User: How can an antibody grip a surface where tyrosines and leucines lie among charged side chains? It has to cover the greasy parts without leaving buried charges unpaired. The target is small ribosomal subunit protein eS24 from Thermococcus sibiricus, and the binder is an antibody Fv.

Target: MEIRVIDTKENKLLGRKEIYFEVIHEGEPTPSRADVKGKLVAMLDLNPEATVVQYIRSYFGSHVSEGYAKAYESKERMLYIEPEYVLRREGIIQEQEE

Starting design: VH: QVQLQESGPGLVKPSETLSLTCTVSGFSASSGIVHWVRQAPGKGLEWLGVIVNNGNTGYNTPFTSRLTISVDTSKNQFSLKLSSVTAADTAVYYCARGDDSPLEHWGQGTLVTVSS VL: EIVLTQSPDFQSVTPKEKVTITCRASQSIFSQVHWYQQKPDQSPKLLIKHGYTLASGIPSRFSGSGSGTDFTLTINSLEAEDAATYYCQQTYDEVLTFGQGTKLEIK

Folding the sequences together gives this model.
Amino acid sequence: MEIRVIDTKENKLLGRKEIYFEVIHEGEPTPSRADVKGKLVAMLDLNPEATVVQYIRSYFGSHVSEGYAKAYESKERMLYIEPEYVLRREGIIQEQEE
Amino acid sequence: QVQLQESGPGLVKPSETLSLTCTVSGFSASSGIVHWVRQAPGKGLEWLGVIVNNGNTGYNTPFTSRLTISVDTSKNQFSLKLSSVTAADTAVYYCARGDDSPLEHWGQGTLVTVSS
Amino acid sequence: EIVLTQSPDFQSVTPKEKVTITCRASQSIFSQVHWYQQKPDQSPKLLIKHGYTLASGIPSRFSGSGSGTDFTLTINSLEAEDAATYYCQQTYDEVLTFGQGTKLEIK
């Protein structure tokens, strides 16, 4: 898969970077949020413990997906803003087995 | 449950300062993200501004010179002050909260009338 | 400032019909659009987040679509309780804005 960053905005009020991107995944299943996050973190030198991928969805066909990610200035800031279900989905806080 | 409730005087004289309080319950003191929105009678929604848990604020452009949003975390209260009001400031005022900008929880609103 | 223009301003609709409301942004906002329902004398209620995600407790007859500048709220089988005013909102810019509203009345 290939990731194309379309725009990055700084939100000083919320203490985060807001990252708009596309995922090109011709001939393959839609990539996981974890794989996309790993590439974004590496590409943009982000803190993986303070970064979440909000959504990845289809865009202009089945082989290109639209994505939105948020990279916070700190894990503490992210924990204040993000809903718990997003944090669990991203593996930032522990999933409960029960 | 998250609850927000606006309170303040229902009548304010022109040129004076409109002052409202939003009392909150059901969410942790670690999340102080509260928005203020108003709605003139028969009109649409107008975003006024936001305050986050560190006290930082963002204001809608027309209000930057007249609007102050603040928080008193010890009282679980948010405040709105709008100075130099006119009849155009007559509206229902809402405080609202959301996890990530969309406004998931709203107060019931309080009508403020600006009249002599 | 990002201006959101809704269409139509007003629509008289029949129960069980499919209803669409559009929201056009003055610049690309990707999928940073949200939809609210407001019944008379009530506070607004969040329906749709980020263009297409249903808010908690919202019936599946509501859906959202679009990206970039053109967005649609759809009610697939209108019910009488859906008579309300609907607003789109953008959160792409730090200065948040709402559309002017679309009022739906039951015929």

Expert: The light chain starts on the target's strands, around Tyr20, Tyr55 and Arg57. The heavy chain meets Leu13 in a loop, Tyr80 and Ile81 in a helix, and the charges of Arg16 and Lys70. All structures and binding changes here are computed, not measured. Binder residues are marked heavy or light and numbered sequentially along each chain; unmarked residues are the target's.

User: Could changing heavy valine 34 to tryptophan and light tyrosine 52 to tryptophan weaken the interaction?

Expert: Unlikely; the pair is predicted to strengthen it, and becomes the best design so far. In CDR-L2, light Tyr52 rests against Arg57, while tryptophan also reaches Tyr59. Its broader ring may better cover arginine's flat charged group. Heavy position 34 makes no steady target contact either way, though an indirect contribution remains possible.

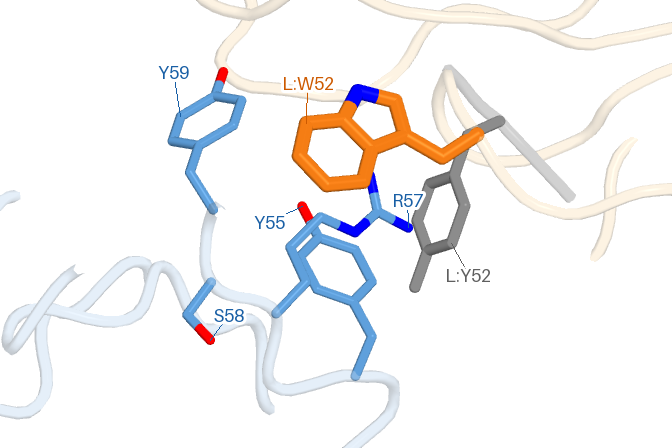
Light tyrosine 52 to tryptophan near Arg57 and Tyr59, with the old side chain gray, the new one orange and target residues blue. In every panel, a dashed line is a polar contact in that particular model; the text goes by what most predictions agree on, which may be fewer bonds.

User: How does changing heavy asparagine 56 to glycine and light glutamine 32 to methionine compare with the best design so far?

Expert: It is predicted to fare about equally, so neither change is kept. Methionine in CDR-L1 lies against Tyr20 and Tyr68 as glutamine does, and heavy position 56 only grazes Leu13 in either form.

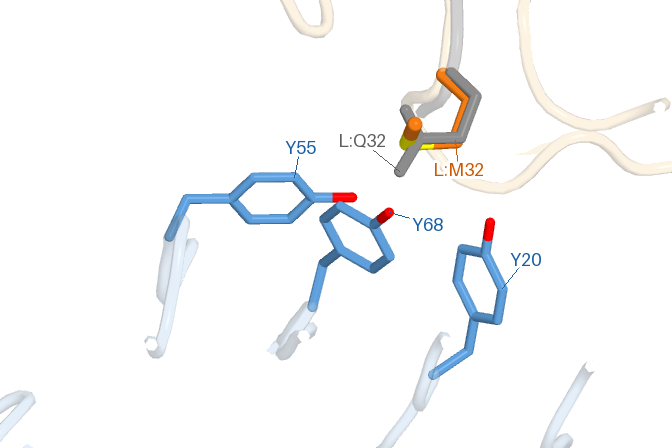
Light glutamine 32 to methionine near Tyr20, Tyr55 and Tyr68.

User: With heavy valine 52 to leucine, heavy serine 101 to glutamate and light threonine 53 to glutamine, would binding get stronger?

Expert: Yes, slightly, in the prediction, and all three carry forward. In CDR-H2, heavy Val52 touches only Leu13, whereas the longer leucine spans Leu13, Leu14 and Tyr80, a plausible hydrophobic fit. In CDR-H3, heavy Glu101 hydrogen-bonds to Gln54 and Tyr85, where serine has no steady partner. Light position 53 stays peripheral. Either heavy change could explain the gain.

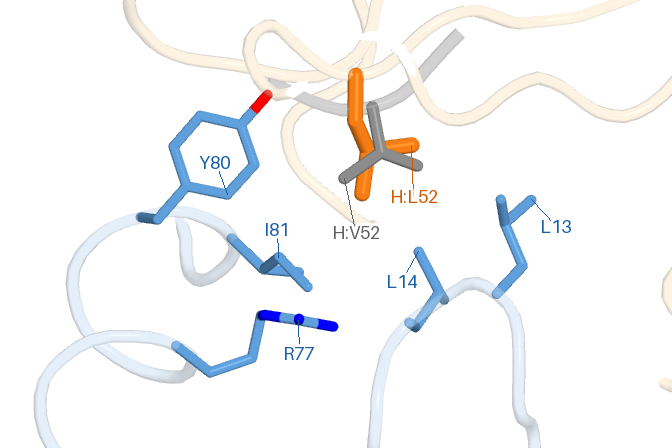
Heavy valine 52 to leucine near Leu13, Leu14, Tyr80 and Ile81.

User: Would heavy threonine 57 to tyrosine with heavy aspartate 100 to tyrosine make a stronger or weaker binder?

Expert: Neither; predicted binding is comparable, and both are set aside. Heavy position 100 trades salt bridges with Arg16 and Lys70 for packing against Leu13 and Leu14. Heavy Asp99 takes over the Lys70 bridge, perhaps compensating. Heavy position 57 still only brushes Leu13.

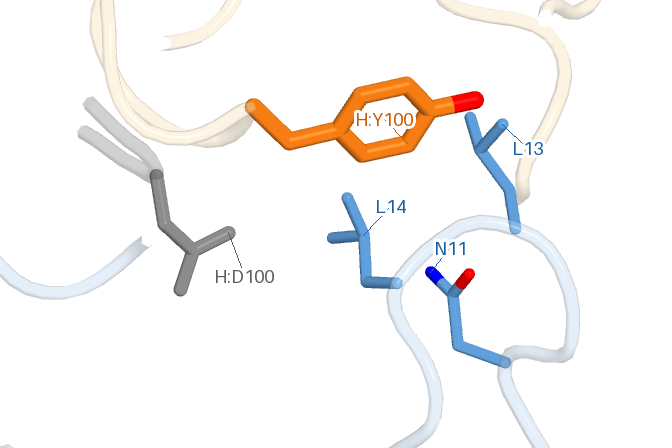
Heavy aspartate 100 to tyrosine near Leu13 and Leu14, with the old binder laid onto the new pose.

User: Is heavy asparagine 54 to glutamate with light glutamine 32 to methionine expected to enhance or reduce affinity?

Expert: It is expected to enhance it slightly, making this the best design so far. Heavy Asn54 hardly reaches the helix, but glutamate forms a salt bridge with Arg77 and meets Tyr80 through packing and a backbone hydrogen bond. Light Met32 keeps glutamine's packing against Tyr20 and Tyr68 without its hydrogen bonds. Since methionine brought no evident gain earlier, glutamate is the likelier contributor, though it is not isolated.

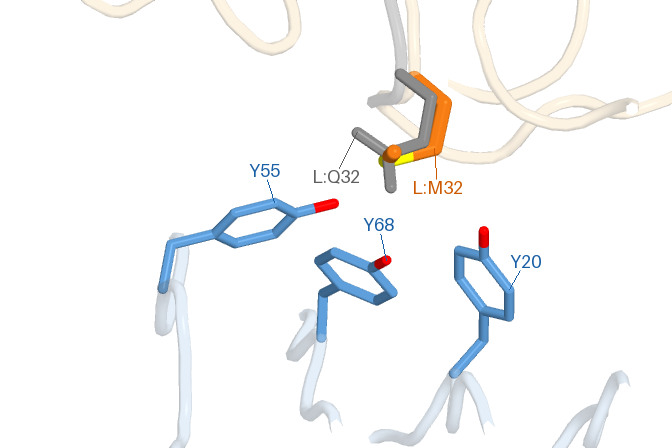
Light glutamine 32 to methionine beside Tyr20, Tyr55 and Tyr68.

User: Could heavy aspartate 99 to glutamine with light serine 31 to alanine weaken the interaction?

Expert: Unlikely; it is predicted to stay similar, and neither is kept. Heavy Gln99 retains contact with Pro83 and adds hydrogen bonds to the backbone of Tyr80 and Ile81. Light Ala31, lacking a hydroxyl, loses serine's bonds to Arg57 and Glu66. Gain and loss may cancel, or both may be small.

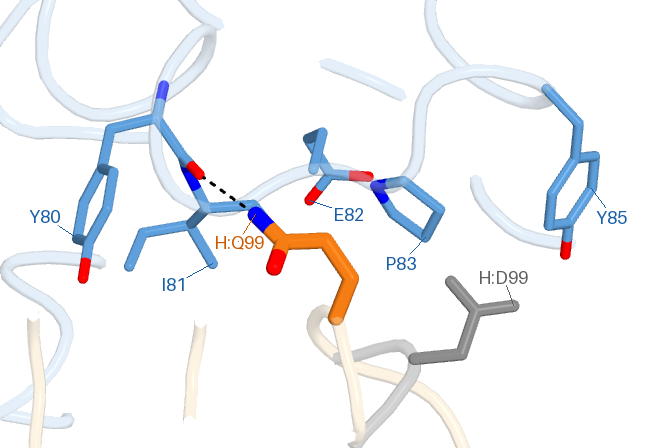
Heavy aspartate 99 to glutamine near Tyr80, Ile81 and Pro83.

User: How does a design with heavy glutamate 54 to glutamine, heavy aspartate 99 to phenylalanine and light methionine 32 to isoleucine fare?

Expert: About equally, by prediction, so it is not adopted. Heavy Gln54 loses the Arg77 salt bridge but stays against Tyr80. Heavy Phe99 touches Leu14 instead of Pro83, and light Ile32 adds Tyr55 to its tyrosine neighbors. Extra hydrophobic contact may offset the lost charge pair.

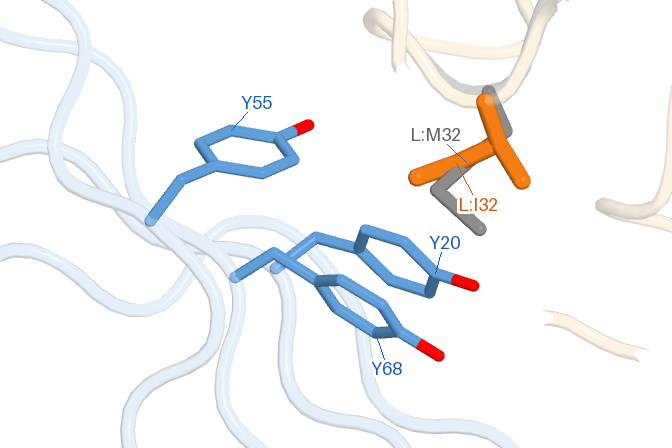
Light methionine 32 to isoleucine near Tyr20, Tyr55 and Tyr68.

User: With heavy serine 30 to asparagine, heavy aspartate 99 to methionine and light tryptophan 52 to glutamate, would binding get stronger?

Expert: No, it is predicted to weaken slightly, and the changes are dropped. Light Glu52 forms a salt bridge with Arg57 but gives up the contact tryptophan now makes with Tyr55. Heavy Met99 trades Pro83 for Leu14, and heavy Asn30, at a previously marginal position, bonds to the terminal Glu98. A charge pair may not fully replace the broad ring, although three changes blur the cause.

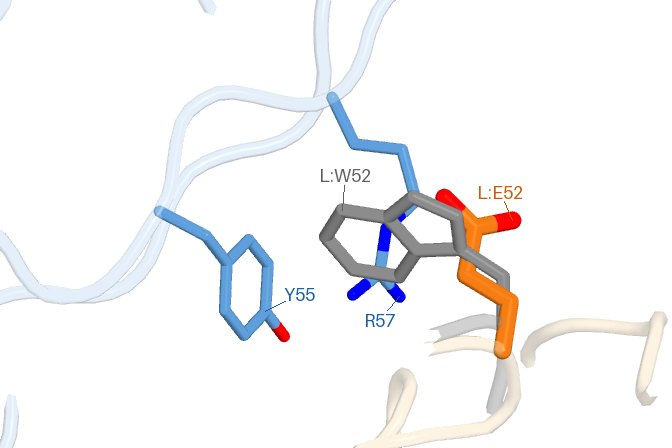
Light tryptophan 52 to glutamate near Tyr55 and Arg57.

User: Would heavy serine 31 to asparagine with light serine 31 to alanine give a stronger or weaker binder?

Expert: Neither; modelled binding is comparable, and both serines stay. In CDR-H1, asparagine bonds to the backbone of Tyr80, a residue serine scarcely reaches. Light Ala31 again gives up the bonds to Arg57 and Glu66, and now only skims Tyr55.

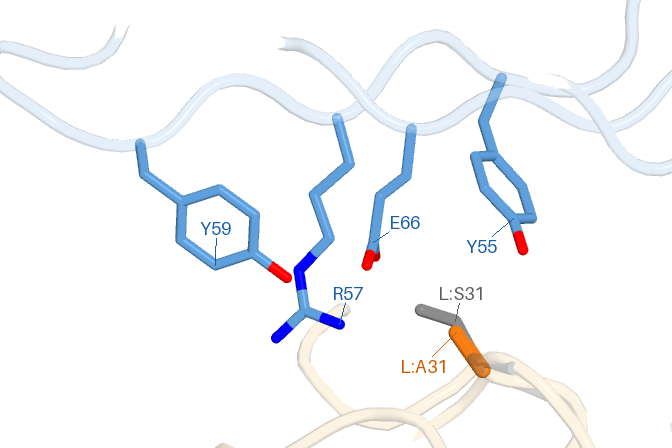
Light serine 31 to alanine near Tyr55, Arg57 and Glu66.

User: Are light phenylalanine 30 to leucine, light histidine 50 to isoleucine and light aspartate 93 to valine together expected to enhance or reduce affinity?

Expert: They are expected to reduce it, and are discarded. Light Phe30 covers Ile6, Asp7 and Tyr20, while leucine reaches only Tyr20. Light Ile50 keeps Tyr55 but loses Gln54, and light position 93 remains barely in reach of Lys9. Heavy Asp100 also loses both salt bridges. Flat rings may suit these strands better than branched side chains, but no single change can be blamed.

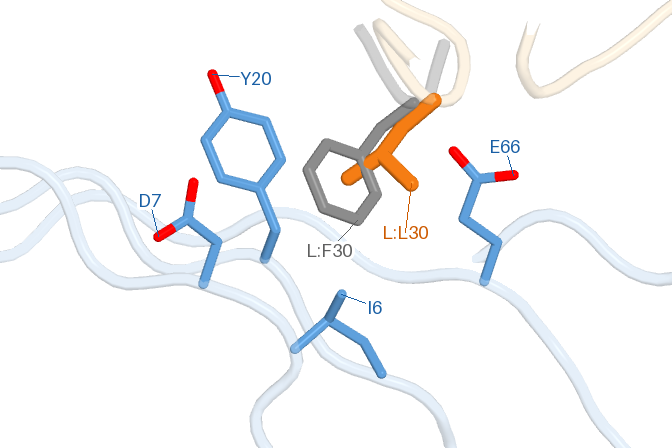
Light phenylalanine 30 to leucine near Ile6, Asp7 and Tyr20.

User: Could heavy serine 31 to asparagine with light methionine 32 to glutamine weaken the interaction?

Expert: Unlikely; computed binding stays similar, so neither carries forward. Heavy Asn31 turns a glancing contact into hydrogen bonds with the backbone of Tyr80, Ile81 and Glu82. Light Gln32 keeps methionine's packing and bonds to Tyr20. The added bonds bring no evident benefit, perhaps because they merely replace bonds to water.

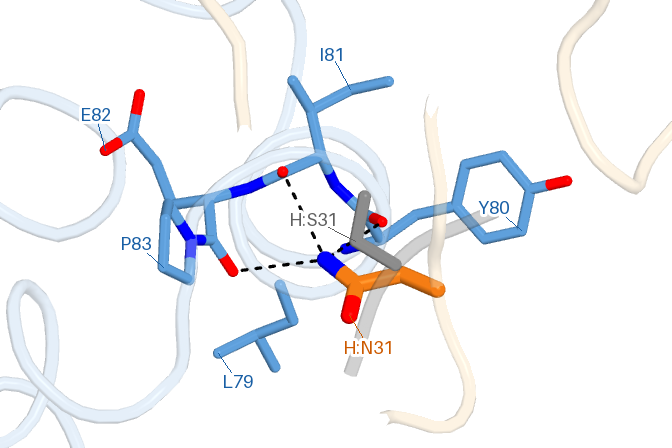
Heavy serine 31 to asparagine near Tyr80, Ile81 and Glu82.

User: How does heavy aspartate 100 to glutamine with light tryptophan 52 to glutamine compare with the best design so far?

Expert: It is predicted to fare worse, and is not kept. Heavy Gln100 replaces the Arg16 and Lys70 salt bridges with hydrogen bonds to Arg16 and Tyr72. Light Gln52 still meets Arg57 but loses Tyr55. Weaker charge attraction, less aromatic cover or both could be responsible.

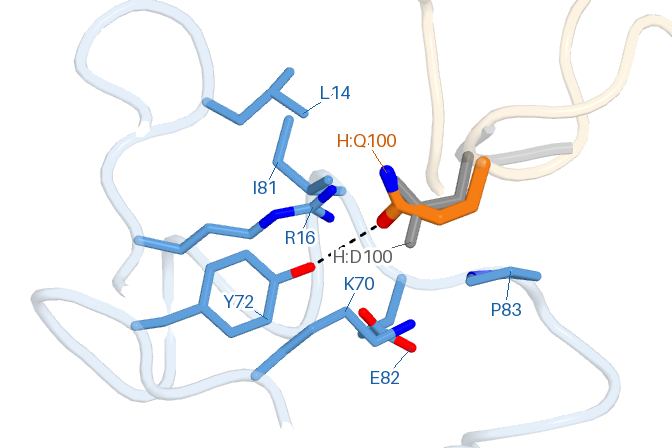
Heavy aspartate 100 to glutamine near Arg16, Lys70 and Tyr72.

User: With heavy glutamate 101 to phenylalanine and light lysine 49 to glutamate, would binding get stronger?

Expert: No, it is expected to stay about the same, and neither is retained. Heavy Glu101 by now pairs with Arg16 and bonds to Tyr68; phenylalanine exchanges these for contact with Leu14. In the framework, light Glu49 hydrogen-bonds to Tyr85, which lysine only brushes, possibly helping to balance the loss.

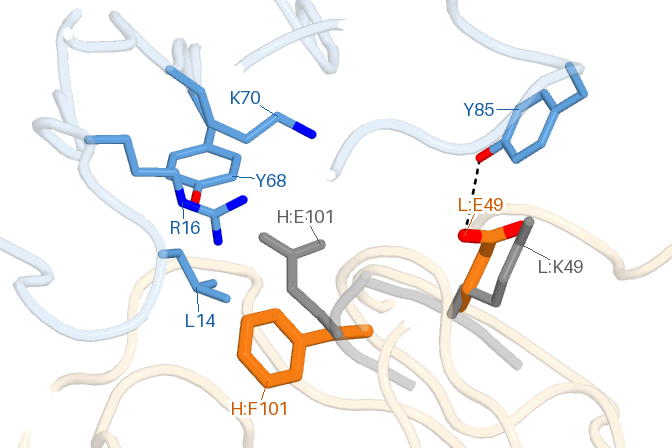
Heavy glutamate 101 to phenylalanine and light lysine 49 to glutamate near Leu14, Arg16, Tyr68 and Tyr85.

User: Would heavy aspartate 99 to leucine with light serine 31 to alanine make a stronger or weaker binder?

Expert: Neither; the prediction is comparable, and the best design so far stands. Heavy Leu99 loosens contact with Pro83, and light Ala31 loses the Arg57 and Glu66 bonds. With alanine tolerated in three combinations, those bonds appear dispensable.

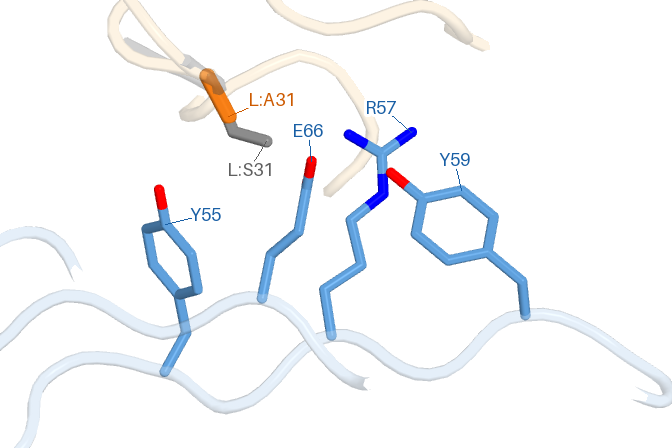
Light serine 31 to alanine beside Tyr55, Arg57 and Glu66.

User: Should heavy glutamate 54 to aspartate, heavy aspartate 99 to glutamine and light methionine 32 to leucine enhance or reduce affinity?

Expert: They are expected to do neither, and are left out. The shorter heavy Asp54 keeps the Arg77 bridge but loses Tyr80, whose backbone gains a bond from heavy Gln99. Light Leu32 sits against Tyr20 and Tyr68 much as methionine does.

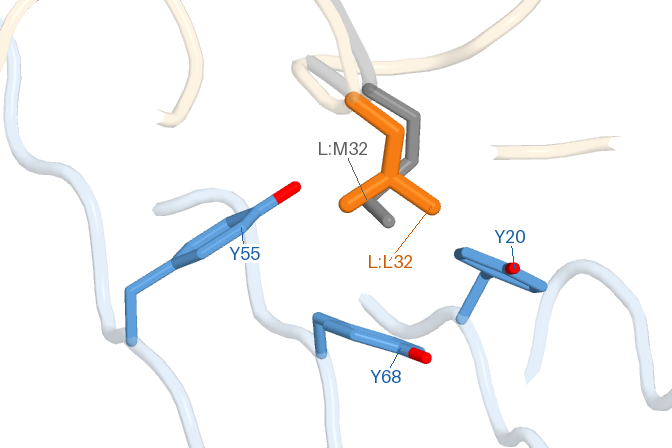
Light methionine 32 to leucine near Tyr20, Tyr55 and Tyr68.

User: Could light histidine 50 to tyrosine with light glycine 51 to tryptophan weaken the interaction?

Expert: Unlikely; it is modelled as similar, and the pair is not kept. Light Tyr50 adds Tyr68 to histidine's contacts. Light Trp51 lies against Arg57, which glycine hardly touches, and bonds to Glu66. However, light Ser31 loses its Tyr55 packing and Arg57 bond, so the added bulk may mostly redistribute contact.

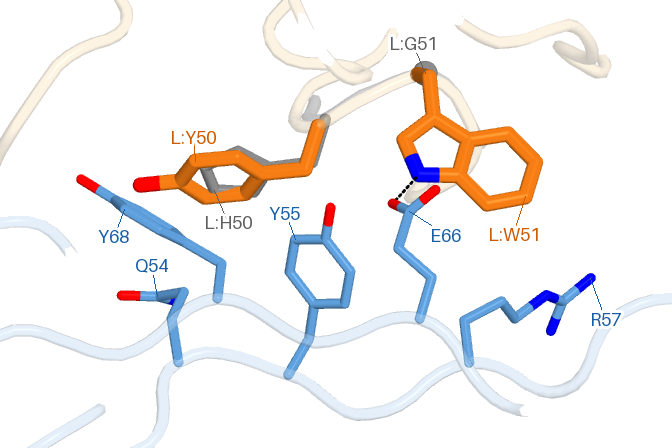
Light histidine 50 to tyrosine and light glycine 51 to tryptophan near Tyr55, Arg57, Glu66 and Tyr68.

User: How does heavy aspartate 99 to isoleucine with light tryptophan 52 to tyrosine fare?

Expert: Worse, in the prediction, so both are dropped. Heavy Ile99 keeps the Pro83 contact, while light Tyr52 holds Arg57 but loses Tyr55. Heavy Glu54 also loses its backbone bond with Tyr80. Since heavy position 99 tolerates several other side chains, the smaller ring is the likelier cause, though isoleucine may contribute.

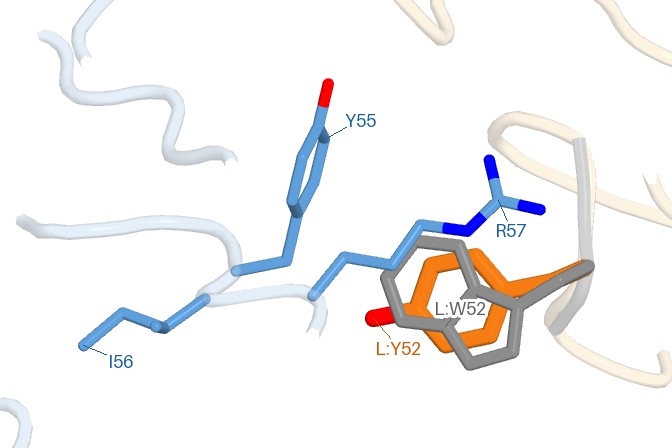
Light tryptophan 52 to tyrosine near Tyr55 and Arg57.

User: With heavy aspartate 99 to glutamine, heavy aspartate 100 to asparagine and light methionine 32 to leucine, would binding get stronger?

Expert: No, predicted binding stays about the same, and none is adopted. Heavy Asn100 replaces salt bridges with hydrogen bonds to Arg16, Gln54, Lys70 and Glu82. Removing a negative charge beside Glu82 may repay some lost attraction. Heavy Gln99 adds bonds to the backbone of Tyr80 and Ile81, and light Leu32 adds contact with Tyr55.

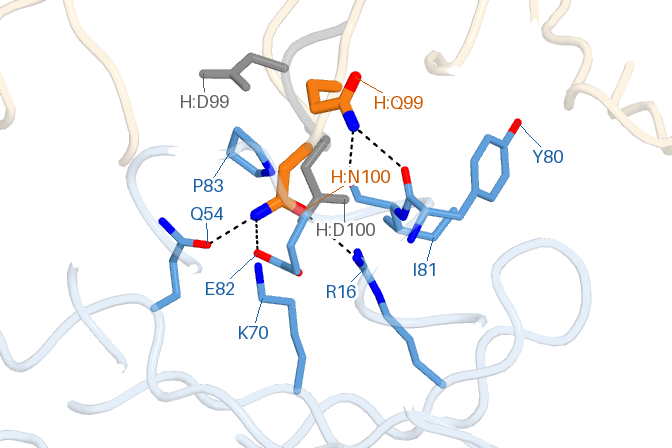
Heavy aspartate 100 to asparagine and heavy aspartate 99 to glutamine near Arg16, Lys70, Tyr80 and Glu82.

User: Which design is best overall?

Expert: The one with heavy Trp34, Leu52, Glu54 and Glu101, and light Met32, Trp52 and Gln53. It is predicted to bind far better than the start, with a confidently modelled interface.

Final design: VH: QVQLQESGPGLVKPSETLSLTCTVSGFSASSGIWHWVRQAPGKGLEWLGVILNEGNTGYNTPFTSRLTISVDTSKNQFSLKLSSVTAADTAVYYCARGDDEPLEHWGQGTLVTVSS VL: EIVLTQSPDFQSVTPKEKVTITCRASQSIFSMVHWYQQKPDQSPKLLIKHGWQLASGIPSRFSGSGSGTDFTLTINSLEAEDAATYYCQQTYDEVLTFGQGTKLEIK

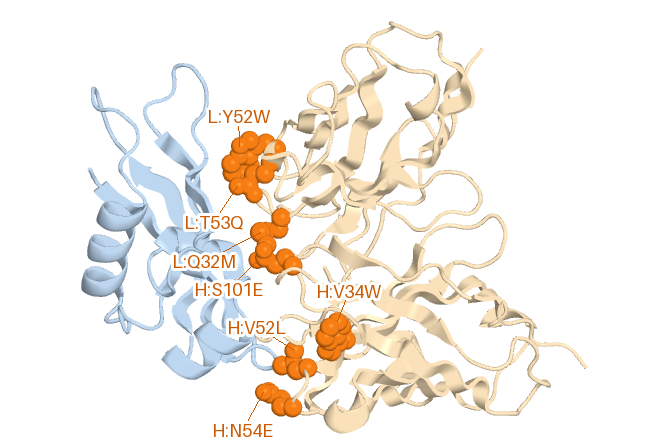
The whole final complex, with the target pale blue, the binder pale orange and side chains that differ from the start as orange spheres.

User: What does this target want from a binder?

Expert: The predictions favor broad rings over its strands, most consistently light Trp52 against Tyr55 and Arg57. Light Phe30, His50 and Tyr92 extend that cover, the last unchanged against Lys9 and Tyr20. Light position 32 accepts glutamine or several aliphatic side chains between Tyr20 and Tyr68.

On the heavy chain, they favor leucine at 52 for the patch of Leu13, Leu14, Tyr80 and Ile81. Acids at heavy 54, 100 and 101 complement Arg77, Arg16 and Lys70, although some neutral replacements hold level when other contacts form.

The predictions argue against shrinking light Trp52, or replacing light Phe30 and His50 together with branched side chains, and give little reward for extra hydrogen bonds to the backbone around Tyr80. Because every design combines changes, each preference for a single position remains an inference.